User: A tyrosine on a helix sits in the site this nanobody is modelled against, on a PAS domain-containing protein from Nocardioides sp. HM61.

The target is: MKRNVERLRQELEETGQQLADLRSRFDDAQQVANMGDFDWHIESDESSWSDQLYRIYGYQPQEFNASYDRFLSMVHPDDRDAVTATHRRVYETGGAWSMVERIVRPDGEVRHLATNGEVVKDEVGTPVRLRGTCVDITDRLRAENVVQGISAARLALQMGDVDSVAAFLDRTLQAARAMTTGDLVLNRSDDPDERGMVRSAARSRQT

The starting nanobody is: EVQLVESGGGVVQPGGSLRLSCVASRIDYEMGAVAWYRQTPGNQRDWLATILRRGMSFYADSVKGRFTVSRDNAKNTVYLQMNSLRPEDTALYYCRDLGNDYWGQGTLVTVSS

Here is the predicted structure of the unmutated complex.
């Protein structure tokens, strides 16, 4: 009996150390991938967010208890209706969703999150949880806009349109500066290309 | 211990309407998110609709447009308004508090000519 208690205590300690190591490695992987995860229990309005998801939103890990209204308050105002409509549709039809939405950090910085999630139903078919992942794709979008700006300038130069070359290069330089300072020049919701890209990505993943 | 109590079931002709009510057995228990279900003999319960505490509502495709869930927080009551009833809507109707998994015993709705 005394030997069995000692062995069980040692196994519990080893399991706890293995769990802590696994959590640390998982958080490291999420930081490298700039990815967080969430699990929202609809009936209690309680969400579990990974440490990295808090950092993506600009907070310390586990700084607050995430609720739907708290989450929605951090979504860019122009994207809130699309986010809410997507959650309603998925709740009513079941299944999975993909979308890109903007969030606003406490310092005003805007990030673009690629979200993939699913509804979980209980044994009687009631939707009870929304869970998934968010990848912060802001730096990737900034890099893509720099490349597109250079490509557009090259095409305009080839066509002899000097005024368009200057405009494209100016936008490219602003996007490159945002990459080095963290400011997002591409964050203007009124830009048709940026707005269309964000909403098109959400629709193209629905199948 | 809390149970939910459904009321408002009865017999109605096709195309008719009924309004079901759902209350808690204890007056001091505030219901959270509430869902409605129905069950026919020999079948599993079917989810129909959910209403959150803040009033946001969701519907299964089978009842969307015909049924409306609502709540009166002052009376701590949830309602299911059923319009354009069909014979296939004949079933035992249940409400459920999703937070604590409390169920009612059901109220019978019969749609027949």

What surrounds that tyrosine?

Advisor: The target's Tyr91 has Arg88 and Glu92 as helical neighbours. The site also takes in two acidic loops, one bearing Ile42, Glu43 and Ser44, the other Asp122, Glu123 and Thr126. All structures and outcomes here are model predictions, untested by experiment. Nanobody numbering is sequential, without an antibody scheme.

User: In the binder's CDR2, Leu52 rests on the target's Ile42 and Arg54 forms a salt bridge with Asp69. In CDR3, Gly99 grazes Glu43. Would L52P/R54N/G99Y hold the target more firmly?

Advisor: Yes, more firmly, by prediction, and all three swaps carry forward. Pro52 keeps the Ile42 contact, Asn54 gives up the salt bridge, and Tyr99 lies against Glu43 and Ser44. The binder's Ala33 gains packing on Ile42 and a backbone-to-backbone hydrogen bond with Glu43. A closer fit to this loop may explain the gain, though no single swap can be credited.

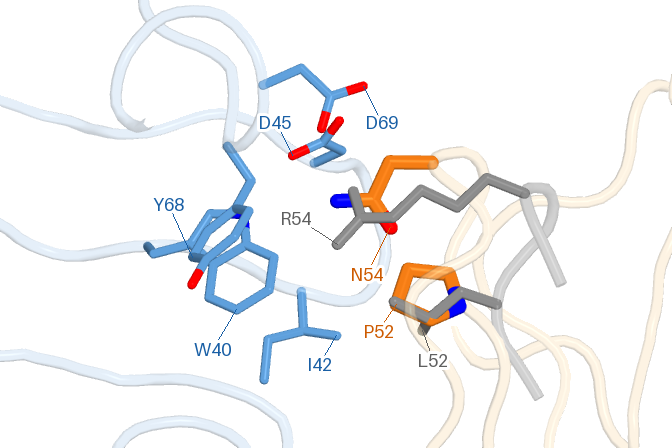
R54N and L52P near the target's Trp40, Ile42, Asp45, Tyr68 and Asp69, with old side chains gray, new ones orange and target residues blue. In every panel, a dashed line is a polar contact in that particular model; the text goes by what most predictions agree on, which may be fewer bonds.

User: The binder's Asp101, in CDR3, sits close to the target's Glu123. What happens to affinity with D101N?

Advisor: Predicted affinity rises, and this becomes the best design so far. Asn101 only brushes Glu123, so the benefit probably comes from removing repulsion between two negative charges while keeping a similar shape.

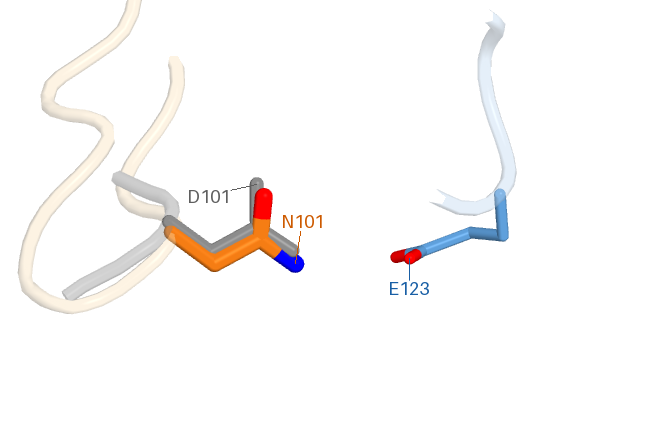
D101N beside the target's Glu123.

User: CDR3's Leu98 packs against the target's Glu43 and Thr126. Is L98Y worth it?

Advisor: Probably not; binding is predicted to fall steeply, and no reliable pose emerges. Leucine fits between the two target loops, where a longer, rigid aromatic side chain may lack room.

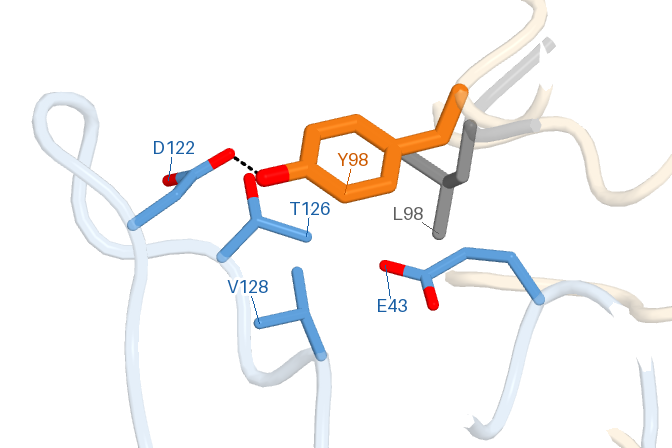
L98Y with the target's Glu43, Asp122, Thr126 and Val128.

User: Back to the binder's Asn101, just brushing Glu123. Does N101Y enhance binding?

Advisor: No, it reduces predicted binding. Tyr101 finds no lasting contact, and the binder's Arg96 loses its hydrogen bond to the target's Thr126. The ring may unsettle CDR3 while offering nothing in return.

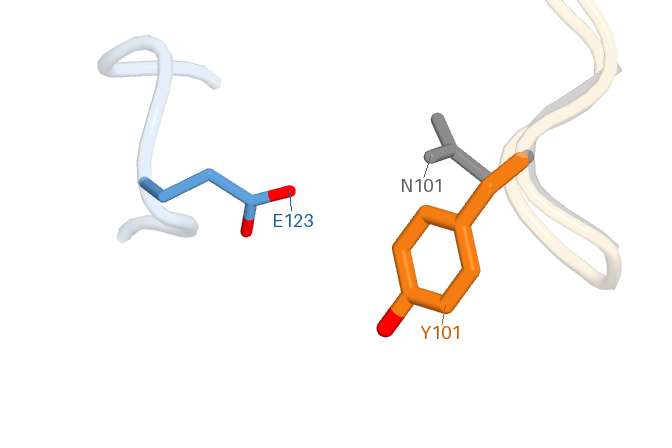
N101Y near the target's Glu123.

User: Gly32 in CDR1 hardly reaches the target's Glu43. Would G32Y give a firmer hold?

Advisor: No, the modelled hold is about as firm as before, so glycine stays. Tyr32 leans on the target's Ser44, but the binder's Ala33 loses its packing on Ile42, and the two may cancel.

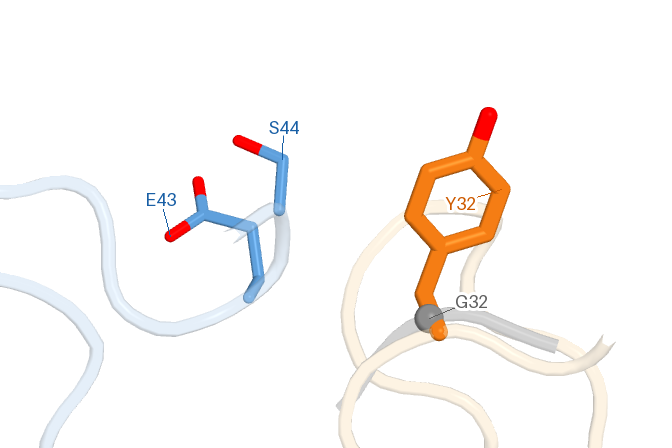
G32Y beside the target's Glu43 and Ser44.

User: CDR2's Ser57 makes a backbone hydrogen bond to the target's Arg88. How does affinity respond to S57Q?

Advisor: It is predicted to rise, and Gln57 joins the best design so far. The backbone bond persists, while the binder's Met56 loses contact with the target's Thr84. These contacts don't explain the gain.

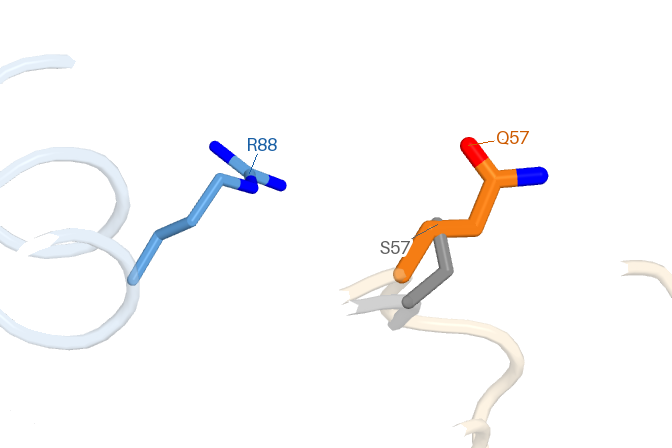
S57Q next to the target's Arg88.

User: Next door, the binder's Phe58 lies against the target's Arg88 and Tyr91. Is F58L worthwhile?

Advisor: Probably not; a large loss of binding is predicted. Leu58 still touches both residues, so the partners alone don't account for it. A flat aromatic ring plausibly covers arginine and tyrosine better than a smaller, branched side chain does.

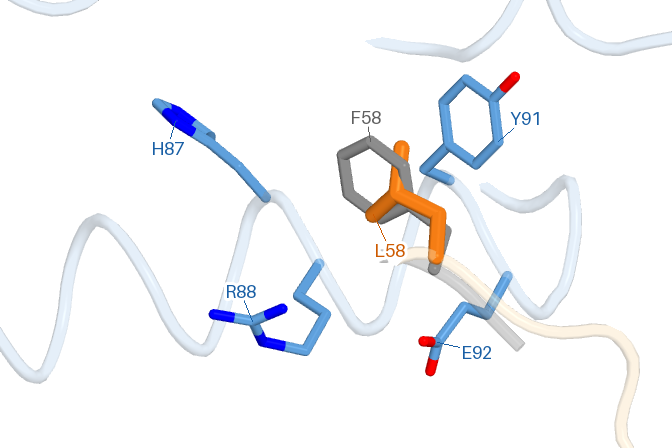
F58L against the target's His87, Arg88, Tyr91 and Glu92.

User: The binder's Asn54 skims Trp40, Asp45, Tyr68 and Asp69. Its Arg96 pairs with Asp122 and hydrogen-bonds to Thr126, and Leu98 packs on Glu43 and Thr126. Does N54R/R96K/L98N improve binding?

Advisor: No, it greatly reduces predicted binding, leaving no trustworthy pose. Lysine keeps the charge but lacks arginine's spread of hydrogen-bond donors, and asparagine replaces a hydrophobic contact with a polar group. Either could matter, but the three swaps can't be separated.

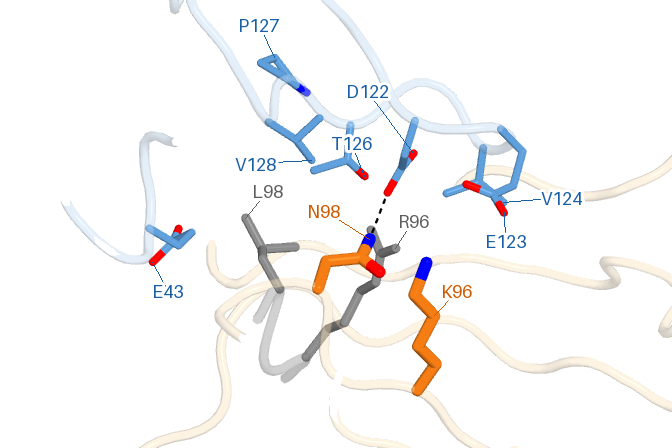
L98N and R96K with the target's Glu43, Asp122, Thr126 and neighbouring residues.

User: With the binder's Phe58 on Arg88 and Tyr91, Leu98 on Glu43 and Thr126, and Asn101 grazing Glu123, would F58Y/L98G/N101Y grip more firmly?

Advisor: No, far less firmly in the prediction, with no dependable pose. Glycine removes leucine's side chain entirely, and N101Y is already unfavourable alone. This mutant therefore says little about tyrosine at 58.

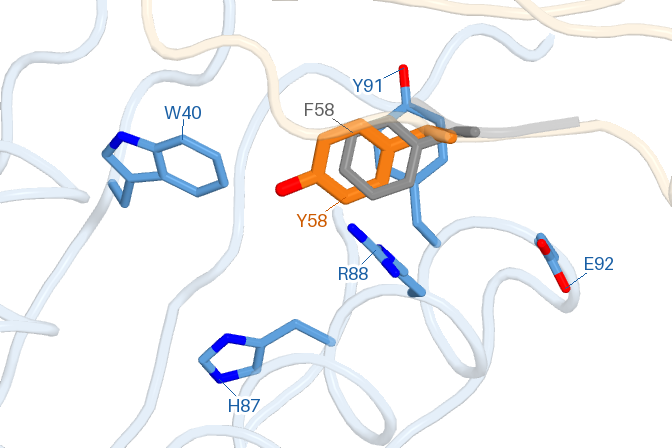
F58Y among the target's Trp40, His87, Arg88, Tyr91 and Glu92.

User: The binder's Tyr59 makes a backbone hydrogen bond to Glu92, beside Phe58 on Arg88 and Tyr91, while Gly32 skims Glu43. What does G32K/F58R/Y59T do to affinity?

Advisor: Computed affinity falls sharply, and the binder has no convincing placement. Arg58 would put a positive charge beside the target's Arg88, a plausible cause, though the other swaps may contribute.

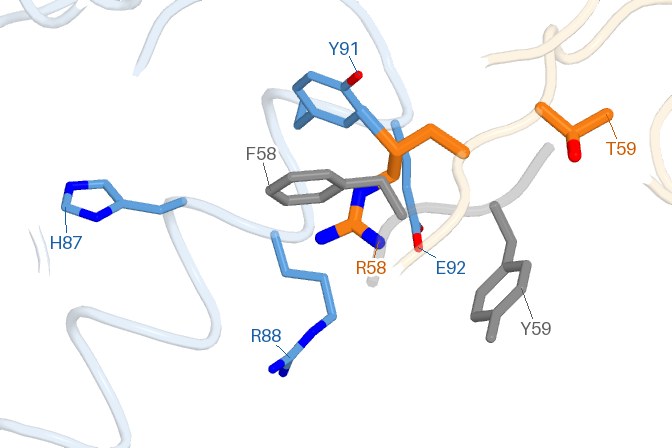
F58R and Y59T by the target's His87, Arg88, Tyr91 and Glu92.

User: CDR2's Thr50 both packs on and hydrogen-bonds to the target's Tyr91. Phe58 covers Arg88 and Tyr91, and Gly32 is near Glu43. Is G32P/T50N/F58I worth trying?

Advisor: Probably not; binding is expected to drop heavily. Pro32 makes no stable contact, Asn50 bonds to the target's Pro127 backbone instead, and Ile58 touches Tyr91, Glu92 and Pro127. The binder's Trp47 leaves Tyr91, and Ala33 loses its Ile42 contact and Glu43 backbone bond. Together, the swaps seem to shift the binder on the site.

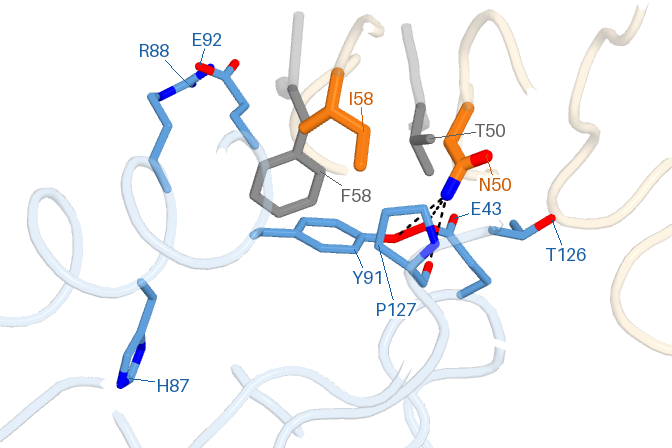
F58I and T50N with the target's Arg88, Tyr91, Glu92, Pro127 and nearby residues.

User: The binder's Gln57 bonds through its backbone to Arg88, Arg96 holds Asp122 and Thr126, and Leu98 meets Glu43 and Thr126. Does Q57T/R96K/L98D strengthen binding?

Advisor: No, predicted binding is much weaker, and no pose can be trusted. Asp98 would bring a negative charge near the target's Glu43 and Asp122. Repulsion is a reasonable suspect, but its share can't be isolated.

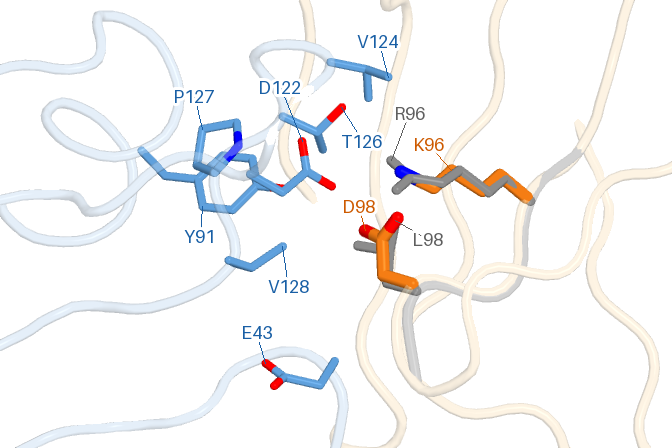
L98D and R96K, laid onto the earlier design's pose, with the target's Glu43, Asp122, Thr126 and neighbouring residues.

User: CDR2's Pro52 rests on the target's Ile42. Would P52W hold on more firmly?

Advisor: No, much less firmly, according to the model. Trp52 reaches Trp40, Ile42, Tyr68 and Tyr91, and the binder's Asn54 gains a hydrogen bond to Asp69. However, Ala33 loses its packing on Ile42 and Glu43 along with its backbone bond. The bulky ring probably props the binder away from that loop.

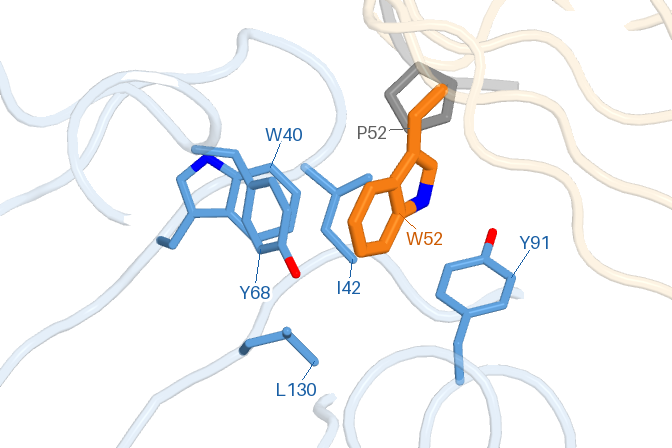
P52W among the target's Trp40, Ile42, Tyr68, Tyr91 and Leu130.

User: The binder's Asn54 only lightly touches Trp40, Asp45, Tyr68 and Asp69. Where does affinity go with N54W?

Advisor: Predicted affinity falls a long way. Trp54 packs against the target's Asp45 and hydrogen-bonds to it, yet Ala33 again loses Ile42 and the Glu43 backbone bond. The new contacts appear to cost more valuable ones.

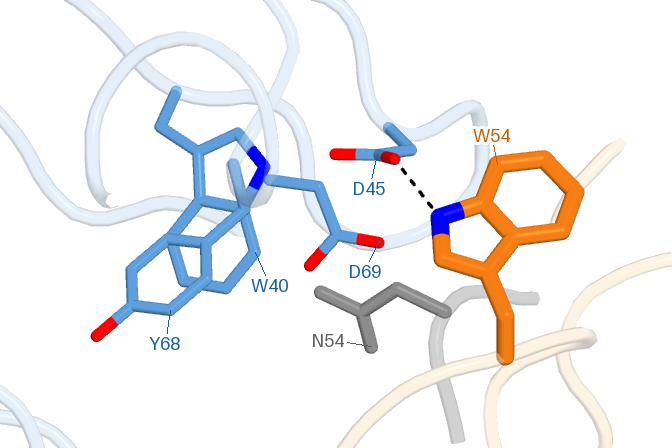
N54W near the target's Trp40, Asp45, Tyr68 and Asp69.

User: The binder's Tyr99 lies on Glu43 and Ser44, Gly32 grazes Glu43, and Asn54 skims the patch around Asp69. Is G32S/N54R/Y99L worth it?

Advisor: Probably not; binding is predicted to fall. Ser32 still only grazes Glu43, Arg54 doesn't recover its salt bridge with Asp69, and Leu99 packs on Ser44 alone. Ala33 and Pro52 both leave Ile42, and the Glu43 backbone bond goes. A looser fit to that loop is the likely reason, whichever swap causes it.

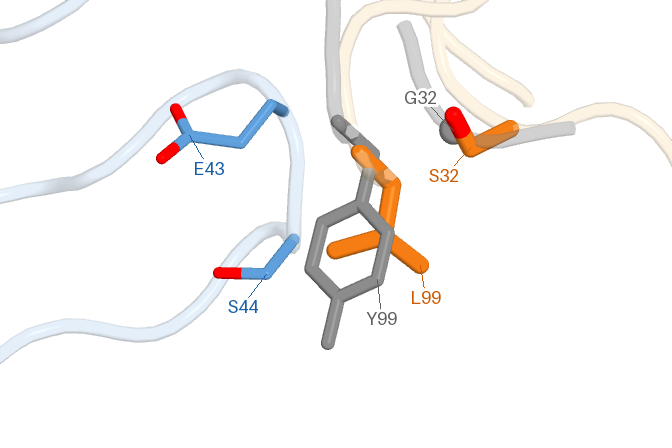
Y99L and G32S beside the target's Glu43 and Ser44.

User: Which design comes out best overall?

Advisor: The one carrying L52P/R54N/S57Q/G99Y/D101N, with a confidently modelled interface and far better predicted binding than the start.

Its sequence is: EVQLVESGGGVVQPGGSLRLSCVASRIDYEMGAVAWYRQTPGNQRDWLATIPRNGMQFYADSVKGRFTVSRDNAKNTVYLQMNSLRPEDTALYYCRDLYNNYWGQGTLVTVSS

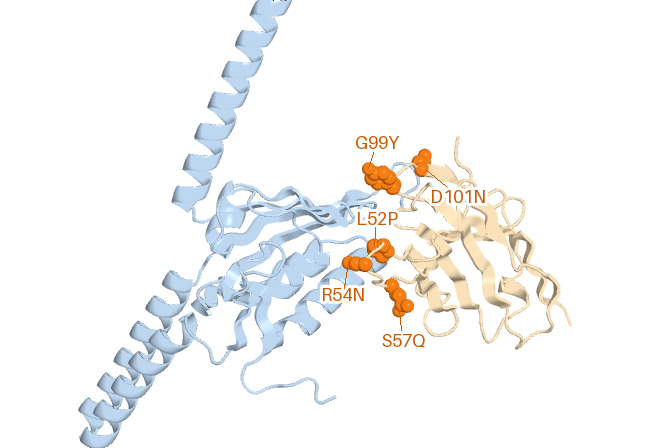
The whole final complex, with the target pale blue, the binder pale orange and side chains that differ from the start as orange spheres.

User: So what does this target want from a binder?

Advisor: At the target's helix, the predictions favor an aromatic Phe58 against Arg88 and Tyr91, with Thr50 and Trp47 also meeting Tyr91. They favor Gln57 over serine, and the best design keeps backbone bonds from Gln57 to Arg88 and Tyr59 to Glu92, plus a salt bridge from Lys64 to Glu92.

At the target's loops, they favor Ala33 close enough to bond with Glu43's backbone, compact residues at 52 and 54, and Tyr99 over Glu43 and Ser44, though Pro52, Asn54 and Tyr99 enter only as a group. Leu98 supplies a medium-sized hydrophobic contact between the loops, Arg96 pairs with Asp122 and joins Tyr37 in bonding to Thr126, and a small, neutral Asn101 suits the spot beside Glu123.

They disfavor negative charge at 101, leucine in place of the ring at 58, and bulky aromatics at 52, 54, 98 or 101, especially where new contacts come at the expense of the fit to Ile42 and Glu43.